The target is acyl carrier protein from Actinomycetota.

Target sequence: MTTSSDLAQRLLELTAEQLSVAPAQLVRDAGLVTDLGLDSLAAIEWGMAIEDAFGLSLPEDALERVSTYGEVEELVHRLARAQG

Starting minibinder: SPYYDTLIERAKEILEALKEEPFSRELRRWLVALIRNVREYKRDYPDDEEARKELIEILLEIADKAIEDSKNDPAETKVFKDLKKIIEELKNQ

Co-folded model of the target and the binder:
Amino acid sequence: MTTSSDLAQRLLELTAEQLSVAPAQLVRDAGLVTDLGLDSLAAIEWGMAIEDAFGLSLPEDALERVSTYGEVEELVHRLARAQG
Amino acid sequence: SPYYDTLIERAKEILEALKEEPFSRELRRWLVALIRNVREYKRDYPDDEEARKELIEILLEIADKAIEDSKNDPAETKVFKDLKKIIEELKNQ
């Protein structure tokens, strides 16, 4: 069973790779668009990577409804508990 | 043209595979990769407009087939519709 700290670390490493950013940039208040440079194609790619890595199904438009990295982490954590 | 030839052949192979088999998650990954390659090649090889147009038309055919093949899964259909919109934006540049 994956712990919440293990999930957070796995998401951080995945996101750093997918968005080509340093792990240190992935702070809770980092703006996905404004600080991390997320665009629509990268959002689709990142969402697919999250689903594959964690065995999750993201709700429709889930990454469009969040603004910061911390919000994505909370979403993924909630879905992992609900769908696990 | 030679810059795009490999991408065009890859896209045609995907389109042919889709005629014989249902869409798979692996083919979704290939479509996303091809779209990214078009964006990169437009930046790096801006003068080859005709080959870029040919590739984009094939990508639209792939997206349309993927939308049809995924119509019973609304979340999957949404992804392909979003990808089609991105491809259409590249066509109009």
């Amino acid at each position: 069973m994956t712990t919440s700290s293990d999930l957070a670390q796995r998401l951080l490493e995945l996101t750093a790779e997918q968005l080509s950013v340093a792990p240190a940039q992935l702070v809770r208040d980092a703006g996905l668009v404004t600080d991390l440079g997320l665009d629509s194609l990268a959002a689709i790619e990142w969402g697919m990577a999250i689903e594959d890595a964690f065995g999750l199904s993201l709700p429709e438009d889930a990454l469009e409804r969040v603004s910061t990295y911390g919000e994505v982490e909370e979403l993924v954590h909630r879905l992992a508990r609900a769908q696990g | 043209s030679p810059y795009y030839d490999t991408l065009i052949e890859r896209a045609k192979e995907i389109l042919e595979a889709l005629k014989e088999e249902p869409f798979s998650r692996e083919l979704r990954r290939w479509l996303v990769a091809l779209i990214r390659n078009v964006r990169e090649y437009k930046r790096d090889y801006p003068d080859d407009e005709e080959a870029r147009k040919e590739l984009i038309e094939i990508l639209l055919e792939i997206a349309d087939k993927a939308i049809e093949d995924s119509k019973n899964d609304p979340a999957e259909t949404k992804v392909f519709k979003d990808l089609k919109k991105i491809i259409e934006e590249l066509k109009n540049q």

All structures and outcomes here are computed rather than measured, with each edit judged by how a structure prediction model scores the interface.

Problem. The starting binder has no reliable placement on the target, so its contacts are unknown. What does Pro2→Ser/Asn72→Asp, in its helix 1 and a loop, achieve?

Solution. The score is essentially unchanged, and the start remains the running best. Neither new residue makes lasting contact with the target.

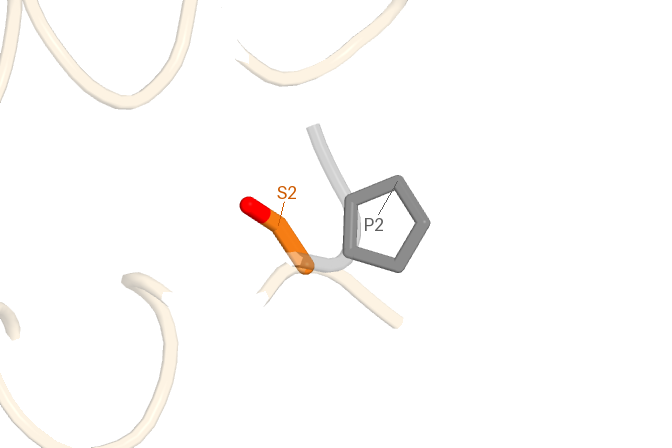
Pro2→Ser, with no target residue near enough to draw; close-ups show old side chains gray, new ones orange and target residues blue. Here and below, any dashes link polar atoms that lie close in one sampled model; the discussion ignores those that don't recur across predictions.

Problem. Binder Glu76, in helix 4, also has no known partner. How does the charge reversal Glu76→Lys fare?

Solution. It is predicted to bind more tightly and becomes the running best. Lys76 rests against target Glu60, which probably prefers a positive neighbour to another acid.

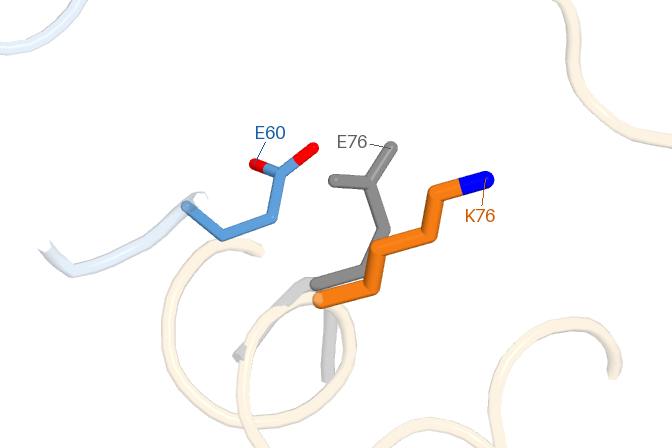
Glu76→Lys beside target Glu60, with the old binder laid onto the new pose.

Problem. Binder Ile35, in helix 2, lies against target Leu41. What follows from Ile35→Leu?

Solution. The variant is inferior by the score and cannot be placed reliably. Both side chains are hydrophobic and equal in size, so shape probably matters here.

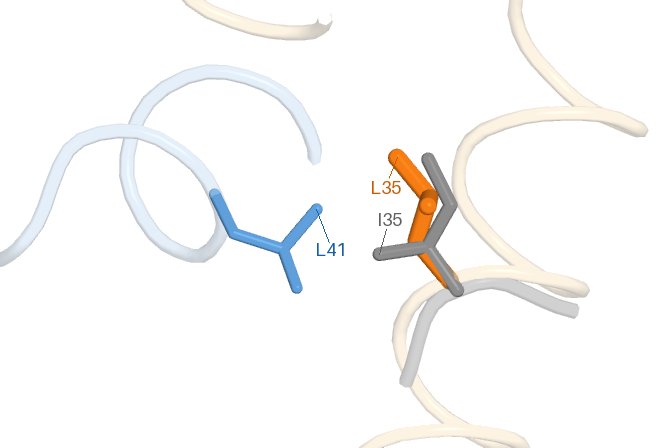
Ile35→Leu beside target Leu41.

Problem. Binder Arg25, in helix 2, forms salt bridges with target Glu51 and Asp52. What does Arg25→Tyr do?

Solution. Predicted binding weakens, and the pose becomes uncertain. A likely cause is that neutral tyrosine cannot replace those charge pairs.

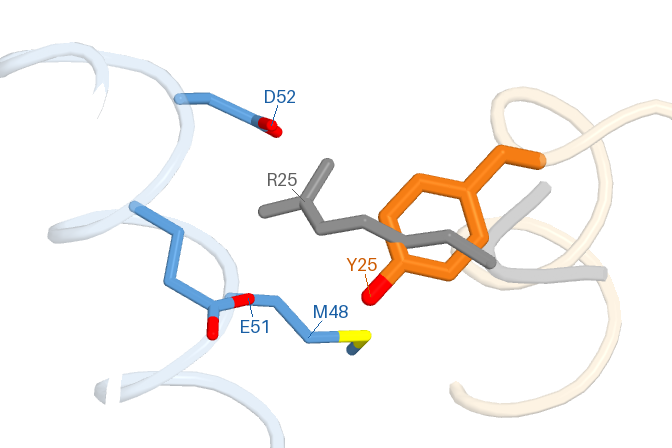
Arg25→Tyr with target Met48, Glu51 and Asp52.

Problem. Binder Ala66, in helix 3, has no stable contact, while in helix 4 Lys76 meets target Glu60 and Asp82 sits near target Glu64. How does Ala66→Val/Lys76→Arg/Asp82→Ala compare?

Solution. Superior by the score, it becomes the running best. Arg76 adds a salt bridge to Glu60, Ala82 grazes target Ser40, and Val66 stays out of contact. Target Met48 trades contact with binder Val32 for binder Arg25, and binder Lys78 loses its bridge to Glu64. The new bridge and reduced repulsion at position 82 may both help, though no edit is isolated.

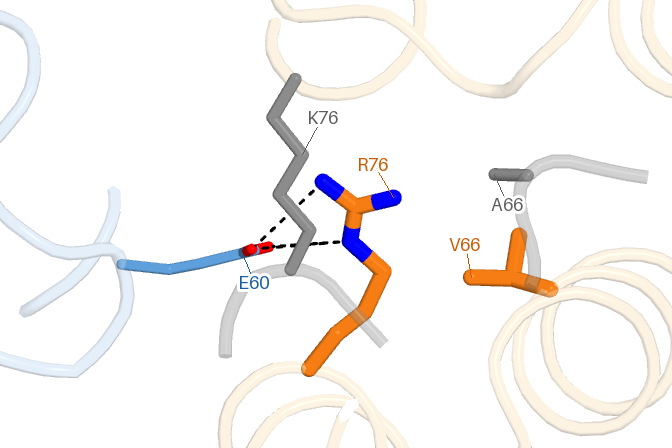
Lys76→Arg and Ala66→Val, with target Glu60.

Problem. Binder Val32, in helix 2, nestles against target Leu41, Ile44 and Glu45, and binder Arg76 pairs with target Glu60. What comes of Val32→Ile/Arg76→His?

Solution. This step is predicted to bind far more weakly, with no dependable pose. Isoleucine may crowd the target helix, and mostly neutral histidine may forfeit the salt bridge.

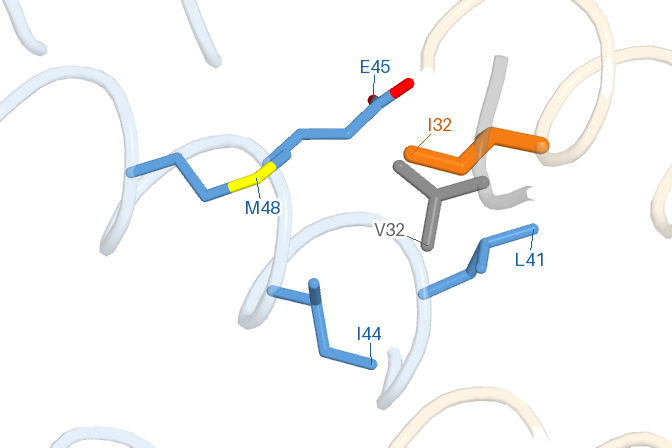
Val32→Ile with target Leu41, Ile44, Glu45 and Met48.

Problem. Binder Arg28, in helix 2, touches target Ile44 and bridges to Glu60. Binder Ile35 and Leu83 (helix 4) meet target Leu41, and Leu83 also reaches Ile44. What about Arg28→Ile/Ile35→Val/Leu83→Phe?

Solution. It is far inferior by the score, and its placement is uncertain. Either the lost charge or the reshaped hydrophobic surface could be responsible.

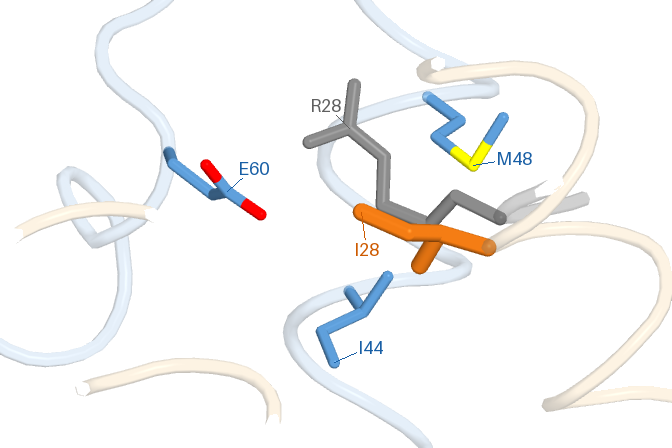
Arg28→Ile laid onto the earlier pose, with target Ile44, Met48 and Glu60.

Problem. Binder Ile35 contacts target Leu41. In binder helix 4, Val79 meets target Ile44 and Asp61, and Ile86 meets target Ser40 and Leu41. How does Ile35→Phe/Val79→Tyr/Ile86→Lys fare?

Solution. Much weaker binding is predicted, without a trustworthy pose. Two rings and a charge plausibly fit poorly around the target's hydrophobic patch.

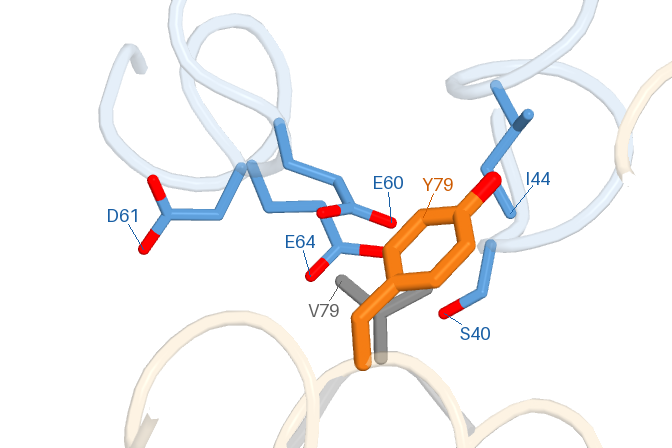
Val79→Tyr laid onto the earlier pose, with target residues including Ile44 and Asp61.

Problem. Binder Glu49, in helix 3, has no lasting target contact. What does Glu49→Lys change?

Solution. The score stays about level, and the edit is not kept. Lys49 finds no partner either, probably explaining the indifference.

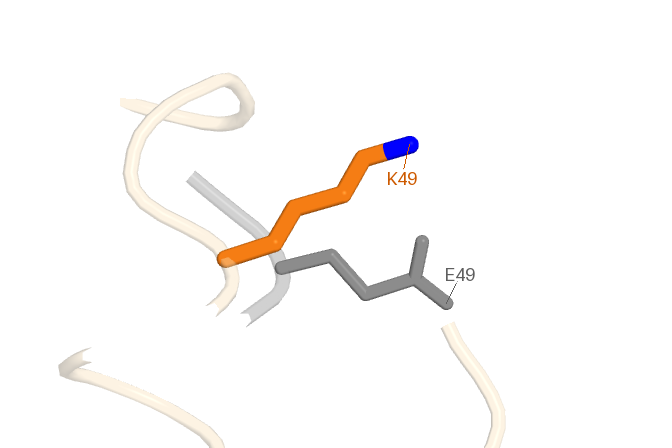
Glu49→Lys, with no target residue near enough to draw.

Problem. Binder Arg76 lies along target Glu60 and forms a salt bridge with it. What happens with Arg76→Met?

Solution. The variant is predicted to bind far more weakly and loses its reliable placement. Methionine is long but neutral, suggesting that charge matters here.

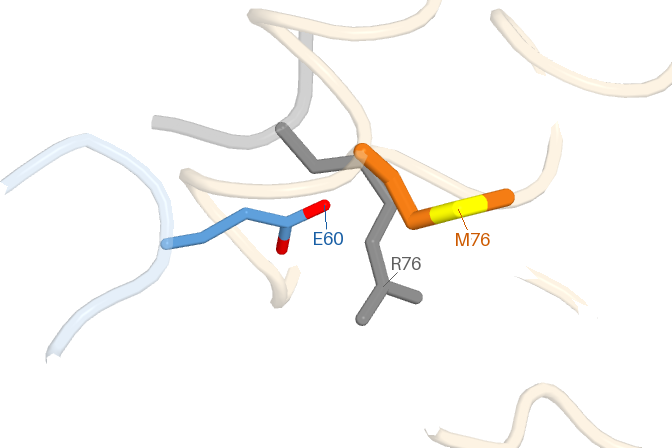
Arg76→Met laid onto the earlier pose, with target Glu60.

Problem. In binder helix 2, Arg28 contacts target Ile44 and Glu60, Ile35 meets target Leu41, and Arg39 bridges to target Asp39. How does Arg28→Met/Ile35→Ser/Arg39→Ala compare?

Solution. By the score it is far inferior, and no clear pose emerges. Removing two salt bridges and a hydrophobic contact probably hurts, though their shares are unknown.

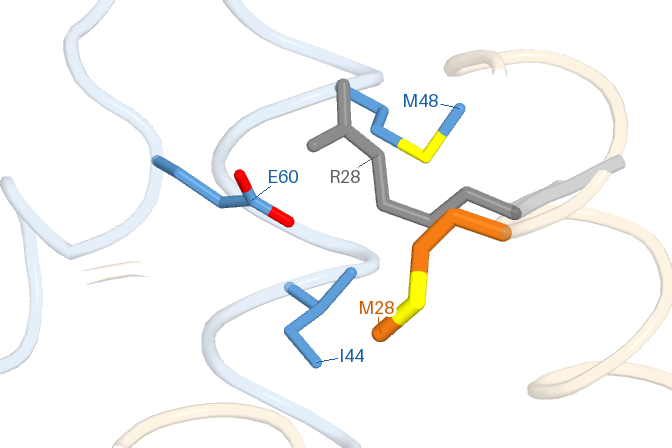
Arg28→Met laid onto the earlier pose, with target Ile44, Met48 and Glu60.

Problem. Binder Val32 meets target Leu41, Ile44 and Glu45, while binder Ile86 meets target Ser40 and Leu41. What does Val32→Ala/Ile86→Val do?

Solution. Tighter binding is predicted, making this the running best. Both smaller residues only brush their partners, and binder Ala32 (lightly) and Arg28 reach target Met48. Trimming may let the helices settle better, but the contacts give no clear explanation.

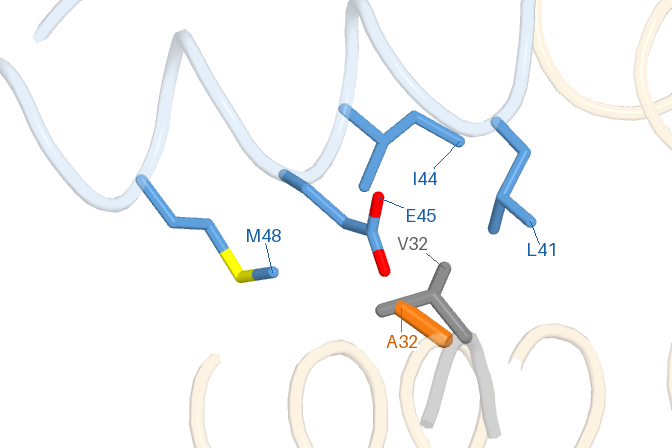
Val32→Ala with target Leu41, Ile44, Glu45 and Met48.

Problem. In binder helix 4, Lys78 grazes target Glu64, and Val86 grazes target Ser40 and Leu41. What follows from Lys78→Leu/Val86→Ser?

Solution. The pair is far inferior by the score. Leu78 leans on Glu64, while Ser86 keeps only a light touch on Ser40. Losing a positive charge near an acid, or hydrophobic cover for Leu41, may be the cost.

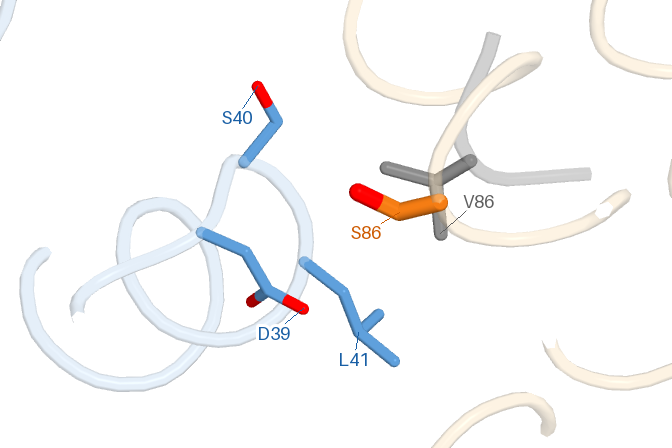
Val86→Ser with target Asp39, Ser40 and Leu41.

Problem. Binder Lys65, in helix 3, lacks a stable partner, Arg76 bridges to target Glu60, and Lys78 brushes target Glu64. How does Lys65→Glu/Arg76→Lys/Lys78→Ile fare?

Solution. Predicted binding is much weaker. The binder shifts: Ile78 meets target Ile44 and Asp61, Glu65 and Lys76 hold no contacts, and Arg28 leaves target Ile44 and Met48. Lys76 was useful earlier, so the combination, with its reduced positive charge, may be responsible.

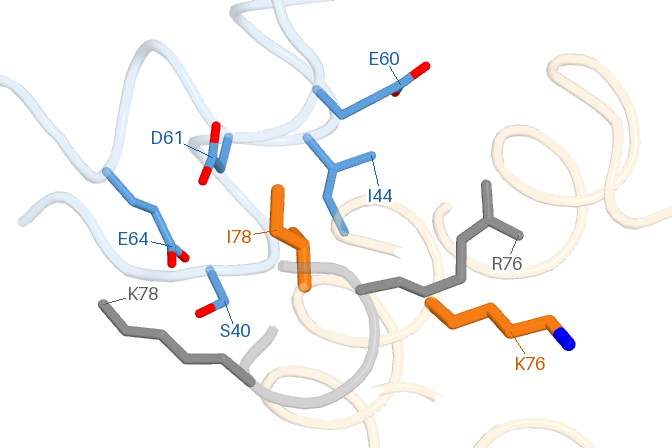
Lys78→Ile and Arg76→Lys with target residues including Ile44, Glu60 and Asp61, the old binder laid onto the new pose.

Problem. Binder Ile35 touches target Leu41, and binder Arg76 pairs with target Glu60. What about Ile35→Leu/Arg76→Asn?

Solution. This step is far inferior by the score. The pose moves, and neither new residue stays in contact. Both edits probably contribute, since Leu35 and a neutral residue at 76 each hurt alone.

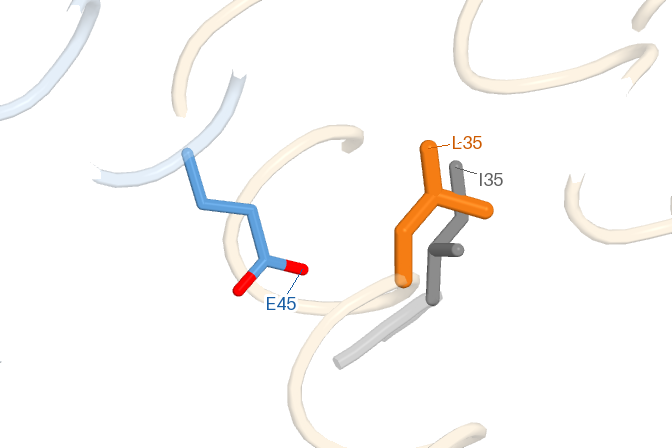
Ile35→Leu with target Glu45, the old binder laid onto the new pose.

Problem. Binder Arg36, in helix 2, touches target Leu41 and bridges to Glu45, while binder Leu83 covers target Leu41 and Ile44. What does Arg36→Asn/Leu83→Ile do?

Solution. It is predicted to bind far more weakly, with an uncertain pose. Short, neutral asparagine cannot keep the bridge, and isoleucine's branching may fit poorly.

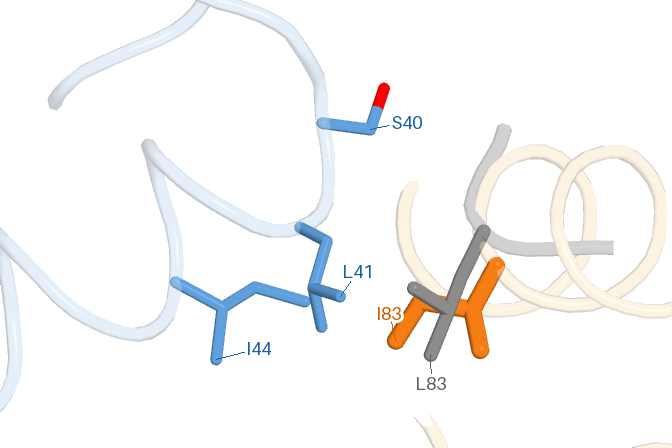
Leu83→Ile with target Ser40, Leu41 and Ile44.

Problem. Binder Arg28 lies against target Ile44, Met48 and Glu60, bridging to the last. Binder Ala32 skims target Leu41, Ile44, Glu45 and Met48. How does Arg28→Lys/Ala32→Val compare?

Solution. It is superior by the score and becomes the running best. Lys28 retains Ile44, Met48 and the salt bridge, while Val32 meets Leu41, Ile44 and Glu45 more fully. Lysine may fit better, but this step cannot separate the edits.

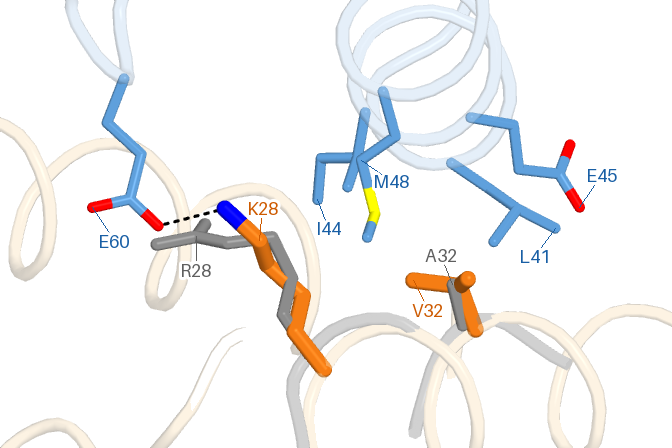
Arg28→Lys/Ala32→Val with target Leu41, Ile44, Glu45, Met48 and Glu60.

Problem. Binder Ala17, in helix 1, has no lasting contact. Binder Arg25 bridges to target Glu51 and Asp52, rests on Met48 and hydrogen-bonds to its backbone. What comes of Ala17→Glu/Arg25→Lys?

Solution. Far weaker binding is predicted. Lys25 keeps both bridges but loses the Met48 interactions, Glu17 has no partner, and binder Lys28 and Val32 lose their packing against target Ile44. Charge alone seems insufficient at position 25, though Glu17 may contribute.

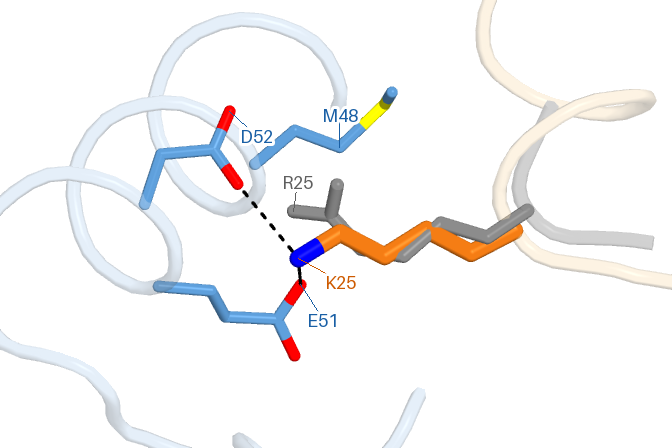
Arg25→Lys with target Met48, Glu51 and Asp52.

Problem. Binder Val32 sits against target Leu41, Ile44 and Glu45. What does Val32→Ala do alone?

Solution. The score is about the same, so Val32 stays. Alanine touches the same residues more lightly. This suggests that the earlier gains involving position 32 owed more to binder Val86 and Lys28.

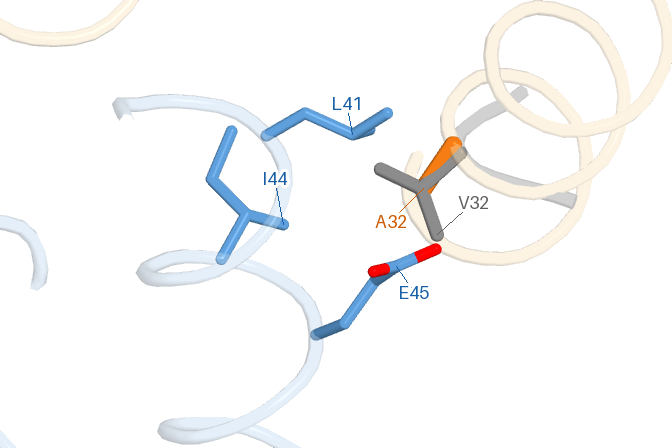
Val32→Ala with target Leu41, Ile44 and Glu45.

The best design overall carries Arg28→Lys/Ala66→Val/Glu76→Arg/Asp82→Ala/Ile86→Val. It has a confidently modelled interface and is predicted to bind far more tightly than the start.

Final sequence: SPYYDTLIERAKEILEALKEEPFSRELKRWLVALIRNVREYKRDYPDDEEARKELIEILLEIADKVIEDSKNDPARTKVFKALKKVIEELKNQ

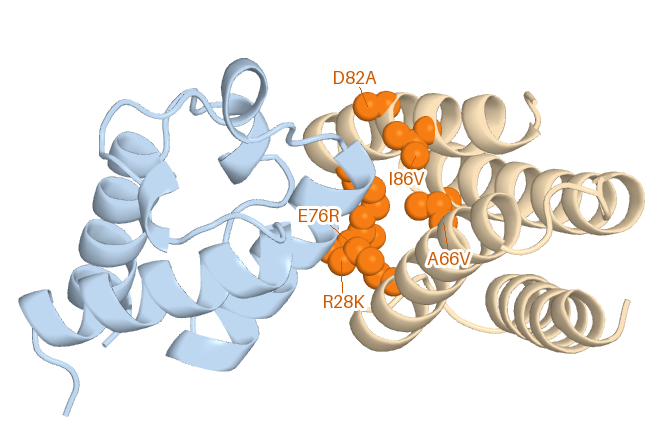
The final complex, with the target pale blue, the binder pale orange and side chains that differ from the start as orange spheres.

The predictions favor a binder whose helices 2 and 4 cover target Leu41 and Ile44 with aliphatic side chains: isoleucine at 35, valine or alanine at 32, valine at 79 and leucine at 83, with valine at the edge at 86.

Around that patch, they favor positive residues facing the target's acids. Binder Arg76 and Lys28 pair with target Glu60, Arg25 with target Glu51 and Asp52, Arg29 with target Asp52, Arg36 with target Glu45, and Arg39 with target Asp39. The long side chains at 25, 28 and 29 also cover target Met48.

They disfavor neutral replacements at binder positions 25 and 76, and leucine at 35. On the less direct evidence of combined edits, they also disfavor aromatic or polar replacements over the hydrophobic patch, lysine at 25, and an acid at 82 near target Glu64.